A tryptophan, with its broad indole ring, sits in a loop at this site on the target, a class I SAM-dependent methyltransferase from Arthrobacter. Around it lie both greasy and polar side chains.

Target sequence: MTTIRYQEFEQLSARLVGTLHGRVLEIGAGTGANFDSLAADVDWIGLEPDEASRAELDARAEARGYRTPALSSFAEAIPLGSASVDAVLGTAVLCSVRDPAAVLAEVRRILRPGGRAVFAEHVAAPPGTLKRALQSAVSPLAARLDRGCRWNRDTAALLEAANLRGDLQRMEISQGMLPSVPAILFSGTVSG

Starting 64-residue minibinder: RNFKLTFLAQALLLSLFDDDDDEEAREEKRKQFEEFLEYVENNPSISEEDKELLRALYDFRFEQ

Computed backbone of the complex, before any changes:
């Protein structure tokens, strides 16, 4: 498990996001944190169920010439046709969805053959470790503070089980003297 | 979602159970936790009970 600084993780994530082209659906788009990393020519579609976040997202998307309004549905039922997008992007979203298997099934459904899924996610530490036990102990408070995010969710295992095969980079992220936090960068394709 | 905010929240809550290396490390953790508490205090979606718990955890960790 490699430990990297938060700034290095951010650079790796931005480079991966910048490789996406064509029609890109961003699930859990929040207030548009990925806009500076996306290639200038993408046909971006946002999906964000939180109304307050979506209002800010739409304003920033409009200023950038992106499609508005963003979709308001939950990612468990994405209102797009099968094989209709070239890529799906999610950052810090799979930890907070109610049914990650359903979300990943929708991701597979809407991606065109050869389409890409990119995720940057916080994940559970390995089972049986002290960090995993601490994540579990604080998880109920974390969910109330962080809009339902479950810090003890094994999102890497969920991605592997969803038949979204590709590169999964596991790492620990550090900043200053704070304890490191486990995370992944995932880039996969849907095989036809 | 805001990956950085989620990262900071997790790192700070895990730090409740971490040992400090020296006084400089402790002070850095304290300052970052104080910034997080200000965000929490100004967030109407967070219950008063949870705010009180976080204040108590901060006091336990740093005001000993």
């Amino acid at each position: 498990m490699t430990t990297i600084r938060y700034q290095e993780f951010e650079q790796l994530s931005a480079r991966l996001v910048g490789t996406l082209h064509g029609r890109v659906l961003e699930i859990g788009a929040g207030t548009g944190a990925n806009f500076d990393s996306l290639a200038a020519d993408v046909d971006w579609i946002g999906l964000e169920p939180d109304e307050a976040s979506r209002a800010e997202l739409d304003a920033r998307a409009e200023a950038r010439g992106y499609r508005t309004p963003a979709l308001s549905s939950f990612a468990e039922a994405i209102p797009l046709g099968s094989a209709s997008v070239d890529a799906v992007l999610g950052t810090a979203v799979l930890c907070s969805v109610r049914d990650p298997a359903a979300v990943l099934a929708e991701v597979r459904r809407i991606l065109r053959p050869g389409g890409r899924a990119v995720f940057a996610e916080h994940v559970a530490a390995p089972p049986g470790t002290l960090k995993r036990a601490l994540q579990s102990a604080v998880s109920p408070l974390a969910a109330r503070l962080d809009r339902g995010c479950r810090w003890n969710r094994d999102t890497a295992a969920l991605l592997e089980a969803a038949n979204l095969r590709g590169d999964l980079q596991r790492m620990e992220i550090s900043q200053g003297m704070l304890p490191s936090v486990p995370a992944i960068l995932f880039s996969g394709t849907v095989s036809g | 979602r805001n990956f950085k905010l989620t990262f900071l929240a997790q790192a700070l809550l895990l730090s409740l159970f971490d040992d400090d290396d020296d006084e400089e490390a402790r002070e850095e953790k304290r300052k970052q936790f104080e910034e997080f508490l200000e965000y929490v205090e100004n967030n109407p979606s967070i219950s008063e009970e949870d705010k009180e718990l976080l204040r108590a955890l901060y006091d336990f960790r740093f005001e000993q």

All structures here were computed, and each change in binding comes from a model's assessment of the predicted interface, with nothing measured. The binder began with its N-terminal loop and first helix running past target Tyr6, His122 and Trp151. Its second helix lay against target Met177 and Leu178, and its third near target Leu145. Each round edited the best binder so far, the working design. Edits are always in the binder, and the contact partners named are the target's.

Round 1, Leu14Phe + Ala25Val, left predicted binding about the same, so neither edit was kept. In the first helix, Phe14 retained the leucine's contacts with target Leu134 and Pro179 and also reached Lys131, Gln135 and Val181. Val25, in the second helix, touched Met177 as alanine had. Binder Arg1 lost its hydrogen bond to Ser96, and the wider packing brought no net gain.

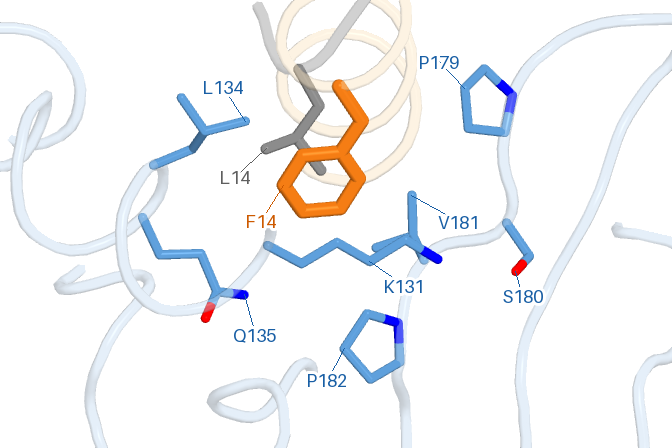
Leu14Phe near target Leu134, Pro179 and Val181, with the old side chain gray, the new one orange and target residues blue. The close-ups each come from a single predicted structure, whose polar contacts are dashed; the discussion ignores those that don't recur across predictions.

In round 2, Arg1Gln + Ala9Met was computed to be favorable and became the working design. Ala9, in the first helix, had touched only target Trp151, whereas the long, flexible methionine also reached Leu145 and Asp146. At the N-terminus, Gln1 kept hydrogen bonds to Gly28 and Ser96 but lost those to the Thr91 and Arg147 backbones. Fuller packing beside the tryptophan is a plausible explanation, though neither edit was tested alone.

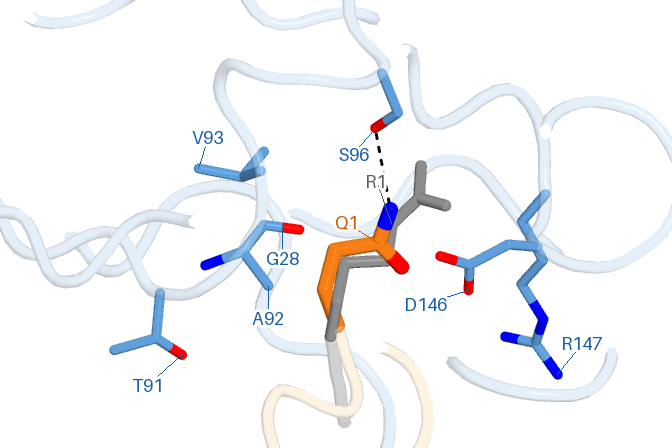
Arg1Gln among target Gly28, Thr91, Ser96 and Arg147.

Round 3 combined Thr6Gln + Phe7His + Leu13Val + Phe60Leu into a better predicted binder, and all four were carried forward. Gln6 kept the threonine's hydrogen bond to target Asp146 and added one to His122. His7 gave up the phenylalanine's packing on Ser174 and Gln175 but also hydrogen-bonded to His122, suggesting that this target histidine suited polar neighbors. Val13 touched Val138 as well as Trp151, while position 60 stayed off the interface.

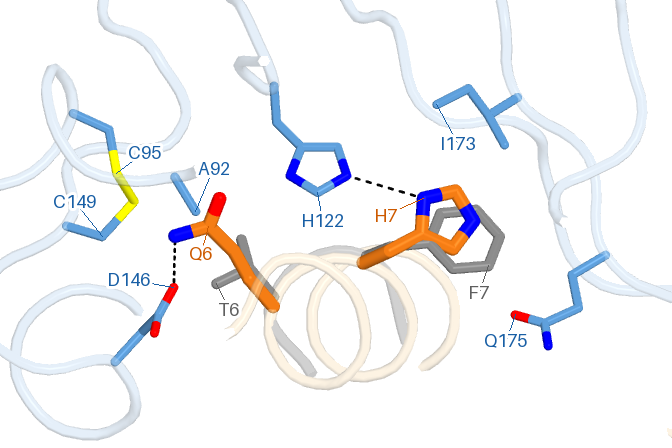
Phe7His and Thr6Gln near target His122, Asp146 and Ile173.

Phe3Val + Gln6Tyr + Ala11Trp + Asp50Gln, in round 4, was computed to be strongly unfavorable and was dropped. The model could not place this binder reliably, so only the old contacts offer clues. Phe3 had filled a pocket lined by target Tyr6, Phe9, Ala92 and Ile173, Gln6 had bonded to His122 and Asp146, Ala11 had rested on Leu178, and Asp50 had paired with Arg144. Underfilling the pocket, crowding positions 6 and 11, or losing the salt bridge could each have contributed.

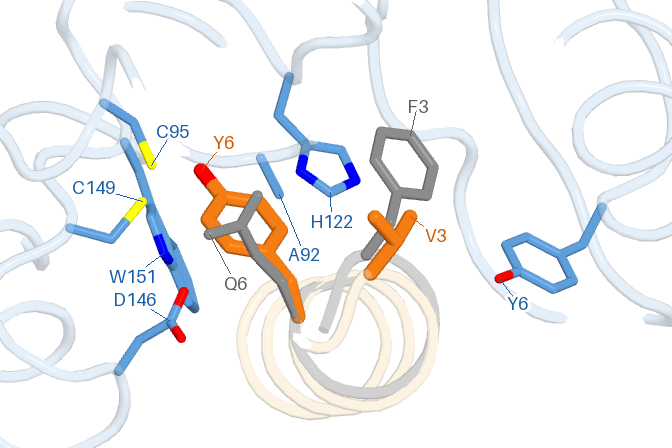
Phe3Val and Gln6Tyr with target Tyr6, Ala92, His122 and Asp146.

Round 5 tried Gln32Asp + Phe36Gln + Leu54Val, which gave a better predicted binder and the next working design. In the second helix, Asp32 moved from target Leu178 to Gly176 and Met177, hydrogen-bonding to the latter's backbone. Gln36 bonded to Gln175 and touched Leu178, where phenylalanine had made no lasting contact. Binder Phe33 also settled onto Met177 and Leu178, and binder Ser45 bonded to Glu56. These gains apparently outweighed losses that included position 54's contact with Leu145 and Gln6's bond to Asp146.

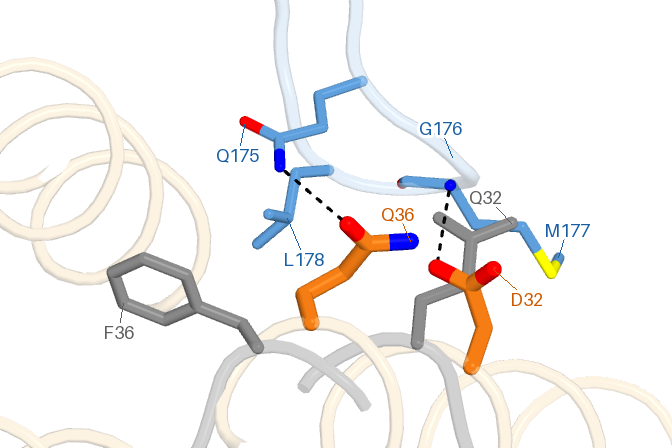
Gln32Asp and Phe36Gln beside target Gln175, Met177 and Leu178, with the old binder laid onto the new pose.

Lys4Phe + Leu14Phe followed in round 6 and was computed to be favorable, so both were kept. At the start of the first helix, Phe4 preserved the lysine's packing and backbone hydrogen bond with target Tyr6 and added Gln175. Phe14 extended the leucine's reach to Gln135 and Val181. Because Leu14Phe had brought no gain in round 1, the benefit may have come from Phe4, or depended on the edits accumulated since.

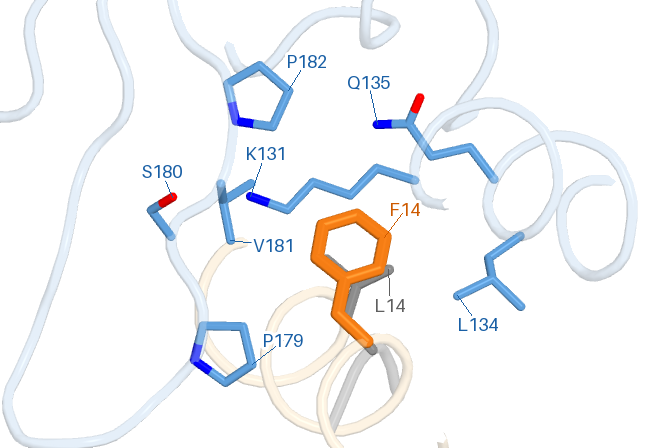
Leu14Phe among target Lys131, Leu134, Gln135, Pro179 and Val181.

Round 7's His7Phe + Phe17Leu made a poorer predicted binder and was rejected. Phe7 touched more of the target, adding Ser174, Gln175 and Leu178, but its side chain cannot hydrogen-bond, leaving only a backbone bond to His122. Binder Gln6 also lost its bond to His122, and binder Phe4 lost Gln175. Leu17, at the helix's far end, kept the contacts with Leu130 and Leu134.

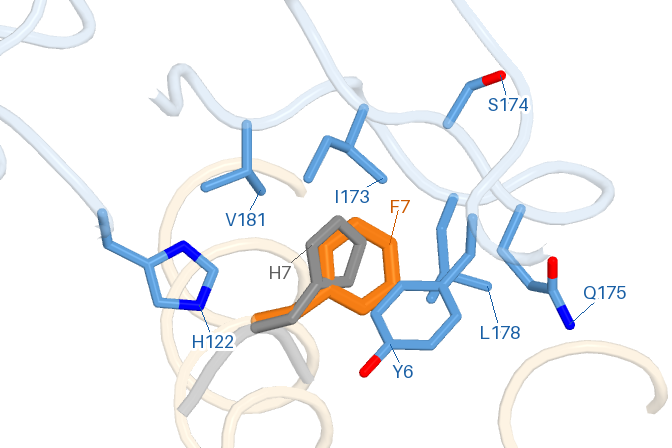
His7Phe with target Tyr6, His122, Ile173 and Gln175.

In round 8, His7Phe + Leu16Phe was computed to be unfavorable and was discarded. Position 16 had no persistent target contact with either side chain. Phe7 again displaced the polar pairing with target His122 and took over Gln175 from binder Phe4. The repetition pointed toward position 7, although an indirect effect of Phe16 remained possible.

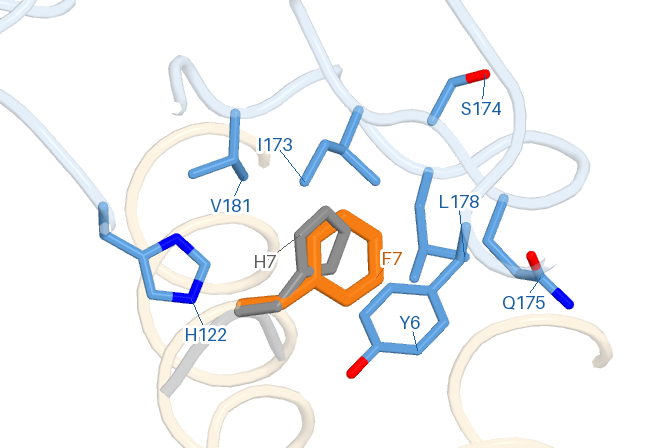
His7Phe near target His122, Ser174, Gln175 and Leu178.

His7Phe + Phe17Leu + Asp18Glu + Leu53Ala came out roughly level in predicted binding in round 9, and the working design stood. Phe7 cost the same bonds to target His122, and Leu17 behaved as before. The longer Glu18, just past the first helix, packed on Pro179, which aspartate had only grazed, while Ala53 nearly lost Leu145. Glu18 may have compensated, so any penalty from Phe7 seemed to depend on its company.

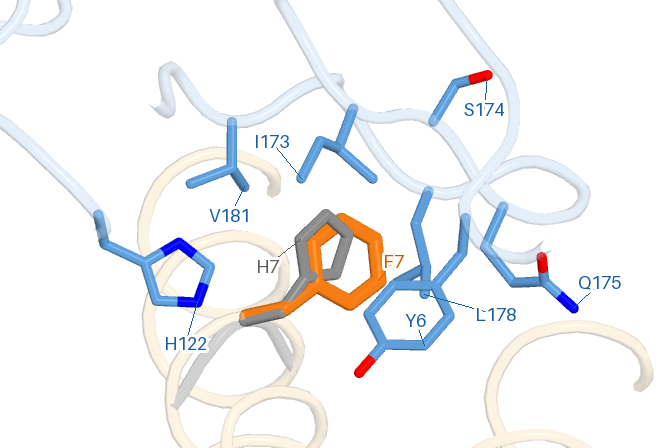
His7Phe beside target Tyr6, His122 and Val181.

Round 10, His7Phe + Ala11Ser + Leu53Ala, yielded a poorer predicted binder and was not kept. Ser11 exchanged the alanine's packing on target Leu178 for a hydrogen bond to the Pro179 backbone. Ala53 no longer reached Leu145, and Phe7 disturbed the His122 bonds again. The serine's new bond evidently did not offset the combined losses.

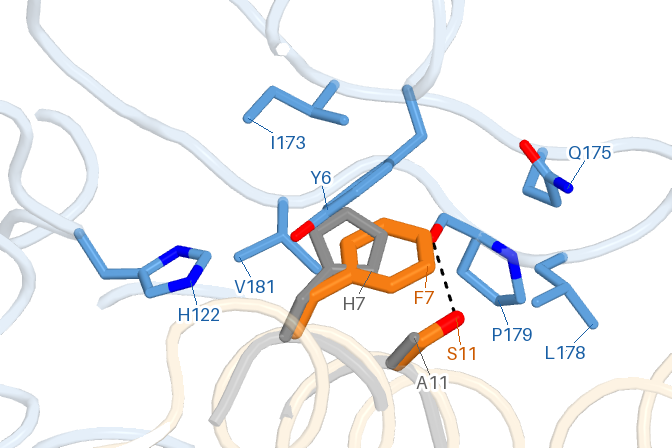
His7Phe and Ala11Ser with target His122, Leu178 and Pro179.

For round 11, Gln1Met + Gln6Met + Met9Ile + Ala11Ser was computed to be unfavorable and was set aside. Met1 touched target Ala92, where glutamine had been only loosely engaged. Met6 added packing on Asp146 and Cys149 but could not keep the glutamine's hydrogen bond to His122. The shorter, branched Ile9 held Trp151 and lost Asp146, while Ser11 stayed on Leu178. No single edit could be blamed.

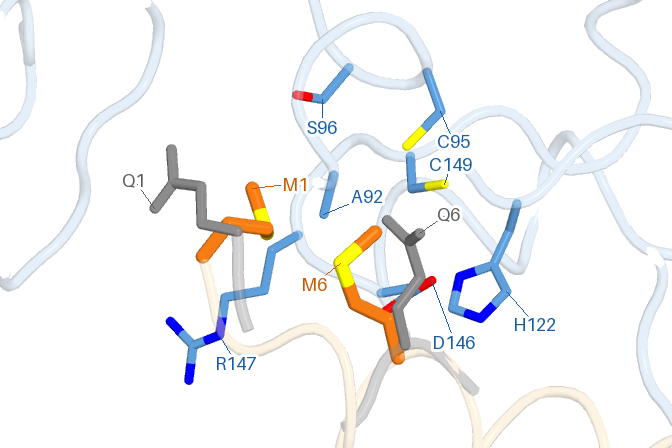
Gln1Met and Gln6Met near target Ala92, His122, Asp146 and Cys149.

Round 12 brought Gln1Glu + Phe4Trp + Asp32Gln, a poorer predicted binder that went no further. Glu1 gained backbone hydrogen bonds and a salt bridge with target Arg147, but also sat close to the like-charged Glu48. The bulkier Trp4 kept Tyr6 and lost Gln175, and binder His7 lost its bond to His122. Gln32 reproduced the aspartate's contacts, making charge repulsion or disruption around Trp4 the more visible suspects.

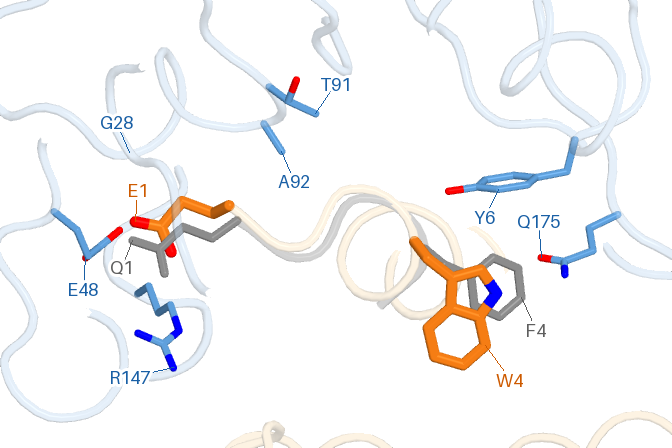
Gln1Glu and Phe4Trp with target Tyr6, Glu48, Arg147 and Gln175.

With Lys31Arg + Leu53Ala in round 13, predicted binding was essentially unchanged, and so was the working design. Position 31, in the second helix, stayed clear of the target. Trimming Leu53 in the third helix left only a glancing contact with target Leu145, suggesting that this packing contributed little.

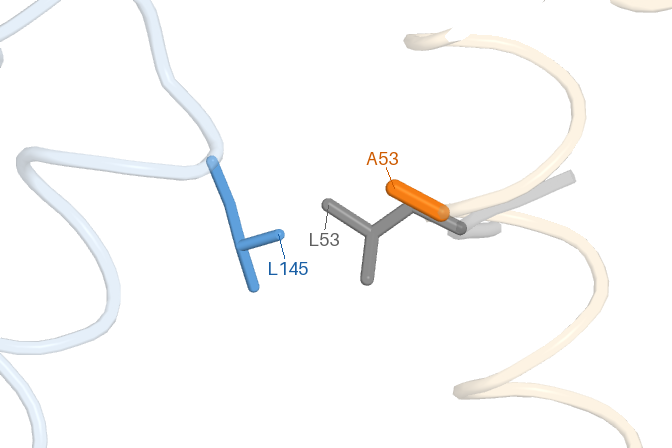
Leu53Ala opposite target Leu145.

Ala11Ser + Lys29Arg was computed to be unfavorable in round 14 and was dropped. Arg29 lay on target Met177 as lysine had. Ser11 touched Leu178 and Pro179, while binder Leu8 lost Leu178, as it had in both earlier Ser11 variants. A hydroxyl may fit poorly against this nonpolar stretch, though the serine was never tested alone.

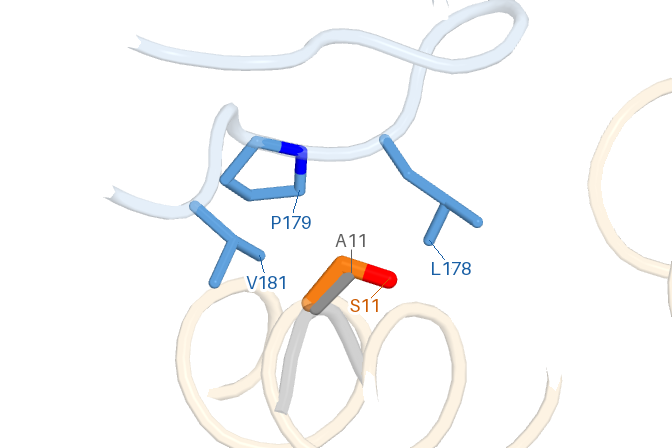
Ala11Ser beside target Leu178, Pro179 and Val181.

Round 15, His7Glu + Val13Ile + Phe14Leu + Phe17Tyr, produced a poorer predicted binder, also rejected. Glu7 still hydrogen-bonded to target His122 but lost the ring's packing on Tyr6. Leu14 gave up Gln135 and Val181, and the more polar Tyr17 lost Leu130. Ile13 gained Val138, but overall the first helix packed less extensively, which probably mattered.

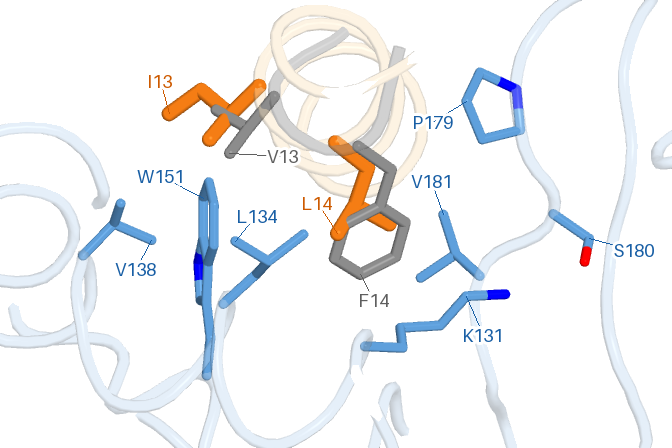
Phe14Leu and Val13Ile near target Leu134, Val138, Trp151 and Val181.

In round 16, Phe3Ile + Glu28Val + Ser45Asp was computed to be unfavorable and was not adopted. Ile3 held target Phe9, Ala92 and His122 but lost Tyr6, Thr91, Ala120, Glu121 and Ile173. Val28 remained on Met177. In the loop before the third helix, Asp45 formed a salt bridge with Arg60 but gave up the serine's contacts with Thr31 and Glu56. The underfilled pocket seemed the likeliest cost.

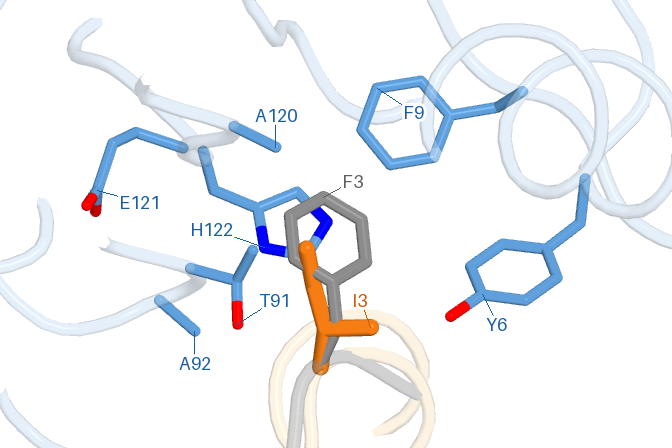
Phe3Ile among target Tyr6, Phe9, Ala92 and His122.

Phe3Lys + Met9Arg + Glu49Leu + Asp50Glu, in round 17, gave a far poorer predicted binder and was discarded. Lys3 formed a salt bridge with target Glu10 but, of the pocket residues, retained only Ala92. Arg9 kept the methionine's packing and paired with Asp146. In the third helix, Leu49 packed on Leu145, while Glu50 remained marginal. Binder Phe33 also lost Met177 and Leu178. New salt bridges apparently could not replace the lost nonpolar packing.

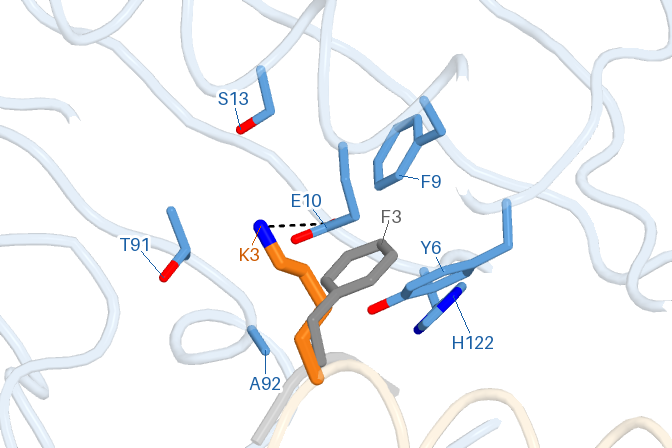
Phe3Lys with target Phe9, Glu10, Ala92 and His122.

The best overall was the round 6 design, a far better predicted binder than the start, with a confidently modelled interface. It carried the edits from rounds 2, 3, 5 and 6.

Final sequence: QNFFLQHLMQALVFSLFDDDDDEEAREEKRKDFEEQLEYVENNPSISEEDKELVRALYDLRFEQ

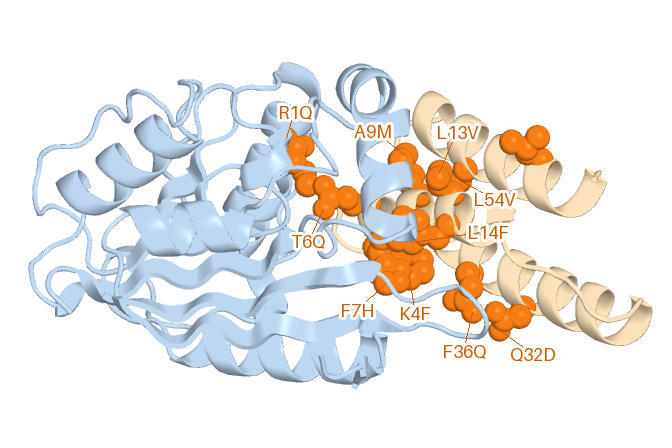
The final complex, with the target pale blue, the binder pale orange and side chains that differ from the start as orange spheres.

Since the edits came in groups, the lessons are inferences. The predictions favor phenylalanine at binder position 3, filling the pocket of target Tyr6, Phe9, Ala92 and Ile173. Beside it, they favor hydrogen-bonding partners for target His122: glutamine at 6 and, less firmly, histidine at 7, whose ring also packs on Tyr6. Nonpolar side chains suit most of the remaining first-helix contacts, with phenylalanine at 4 on Tyr6 and Gln175, methionine at 9 on Trp151, a small alanine at 11 on Leu178, and phenylalanine at 14 between Leu134 and Val181. From the second helix, polar groups at 32 and 36 suit the target's Met177 backbone and Gln175, with binder Phe33 covering Met177 and Leu178.

The predictions argue against an aliphatic or charged residue at 3, serine at 11, and trading the His122 hydrogen bonds for greasy bulk. A new salt bridge is not expected to rescue lost packing, and the third helix's contact with target Leu145 appears dispensable.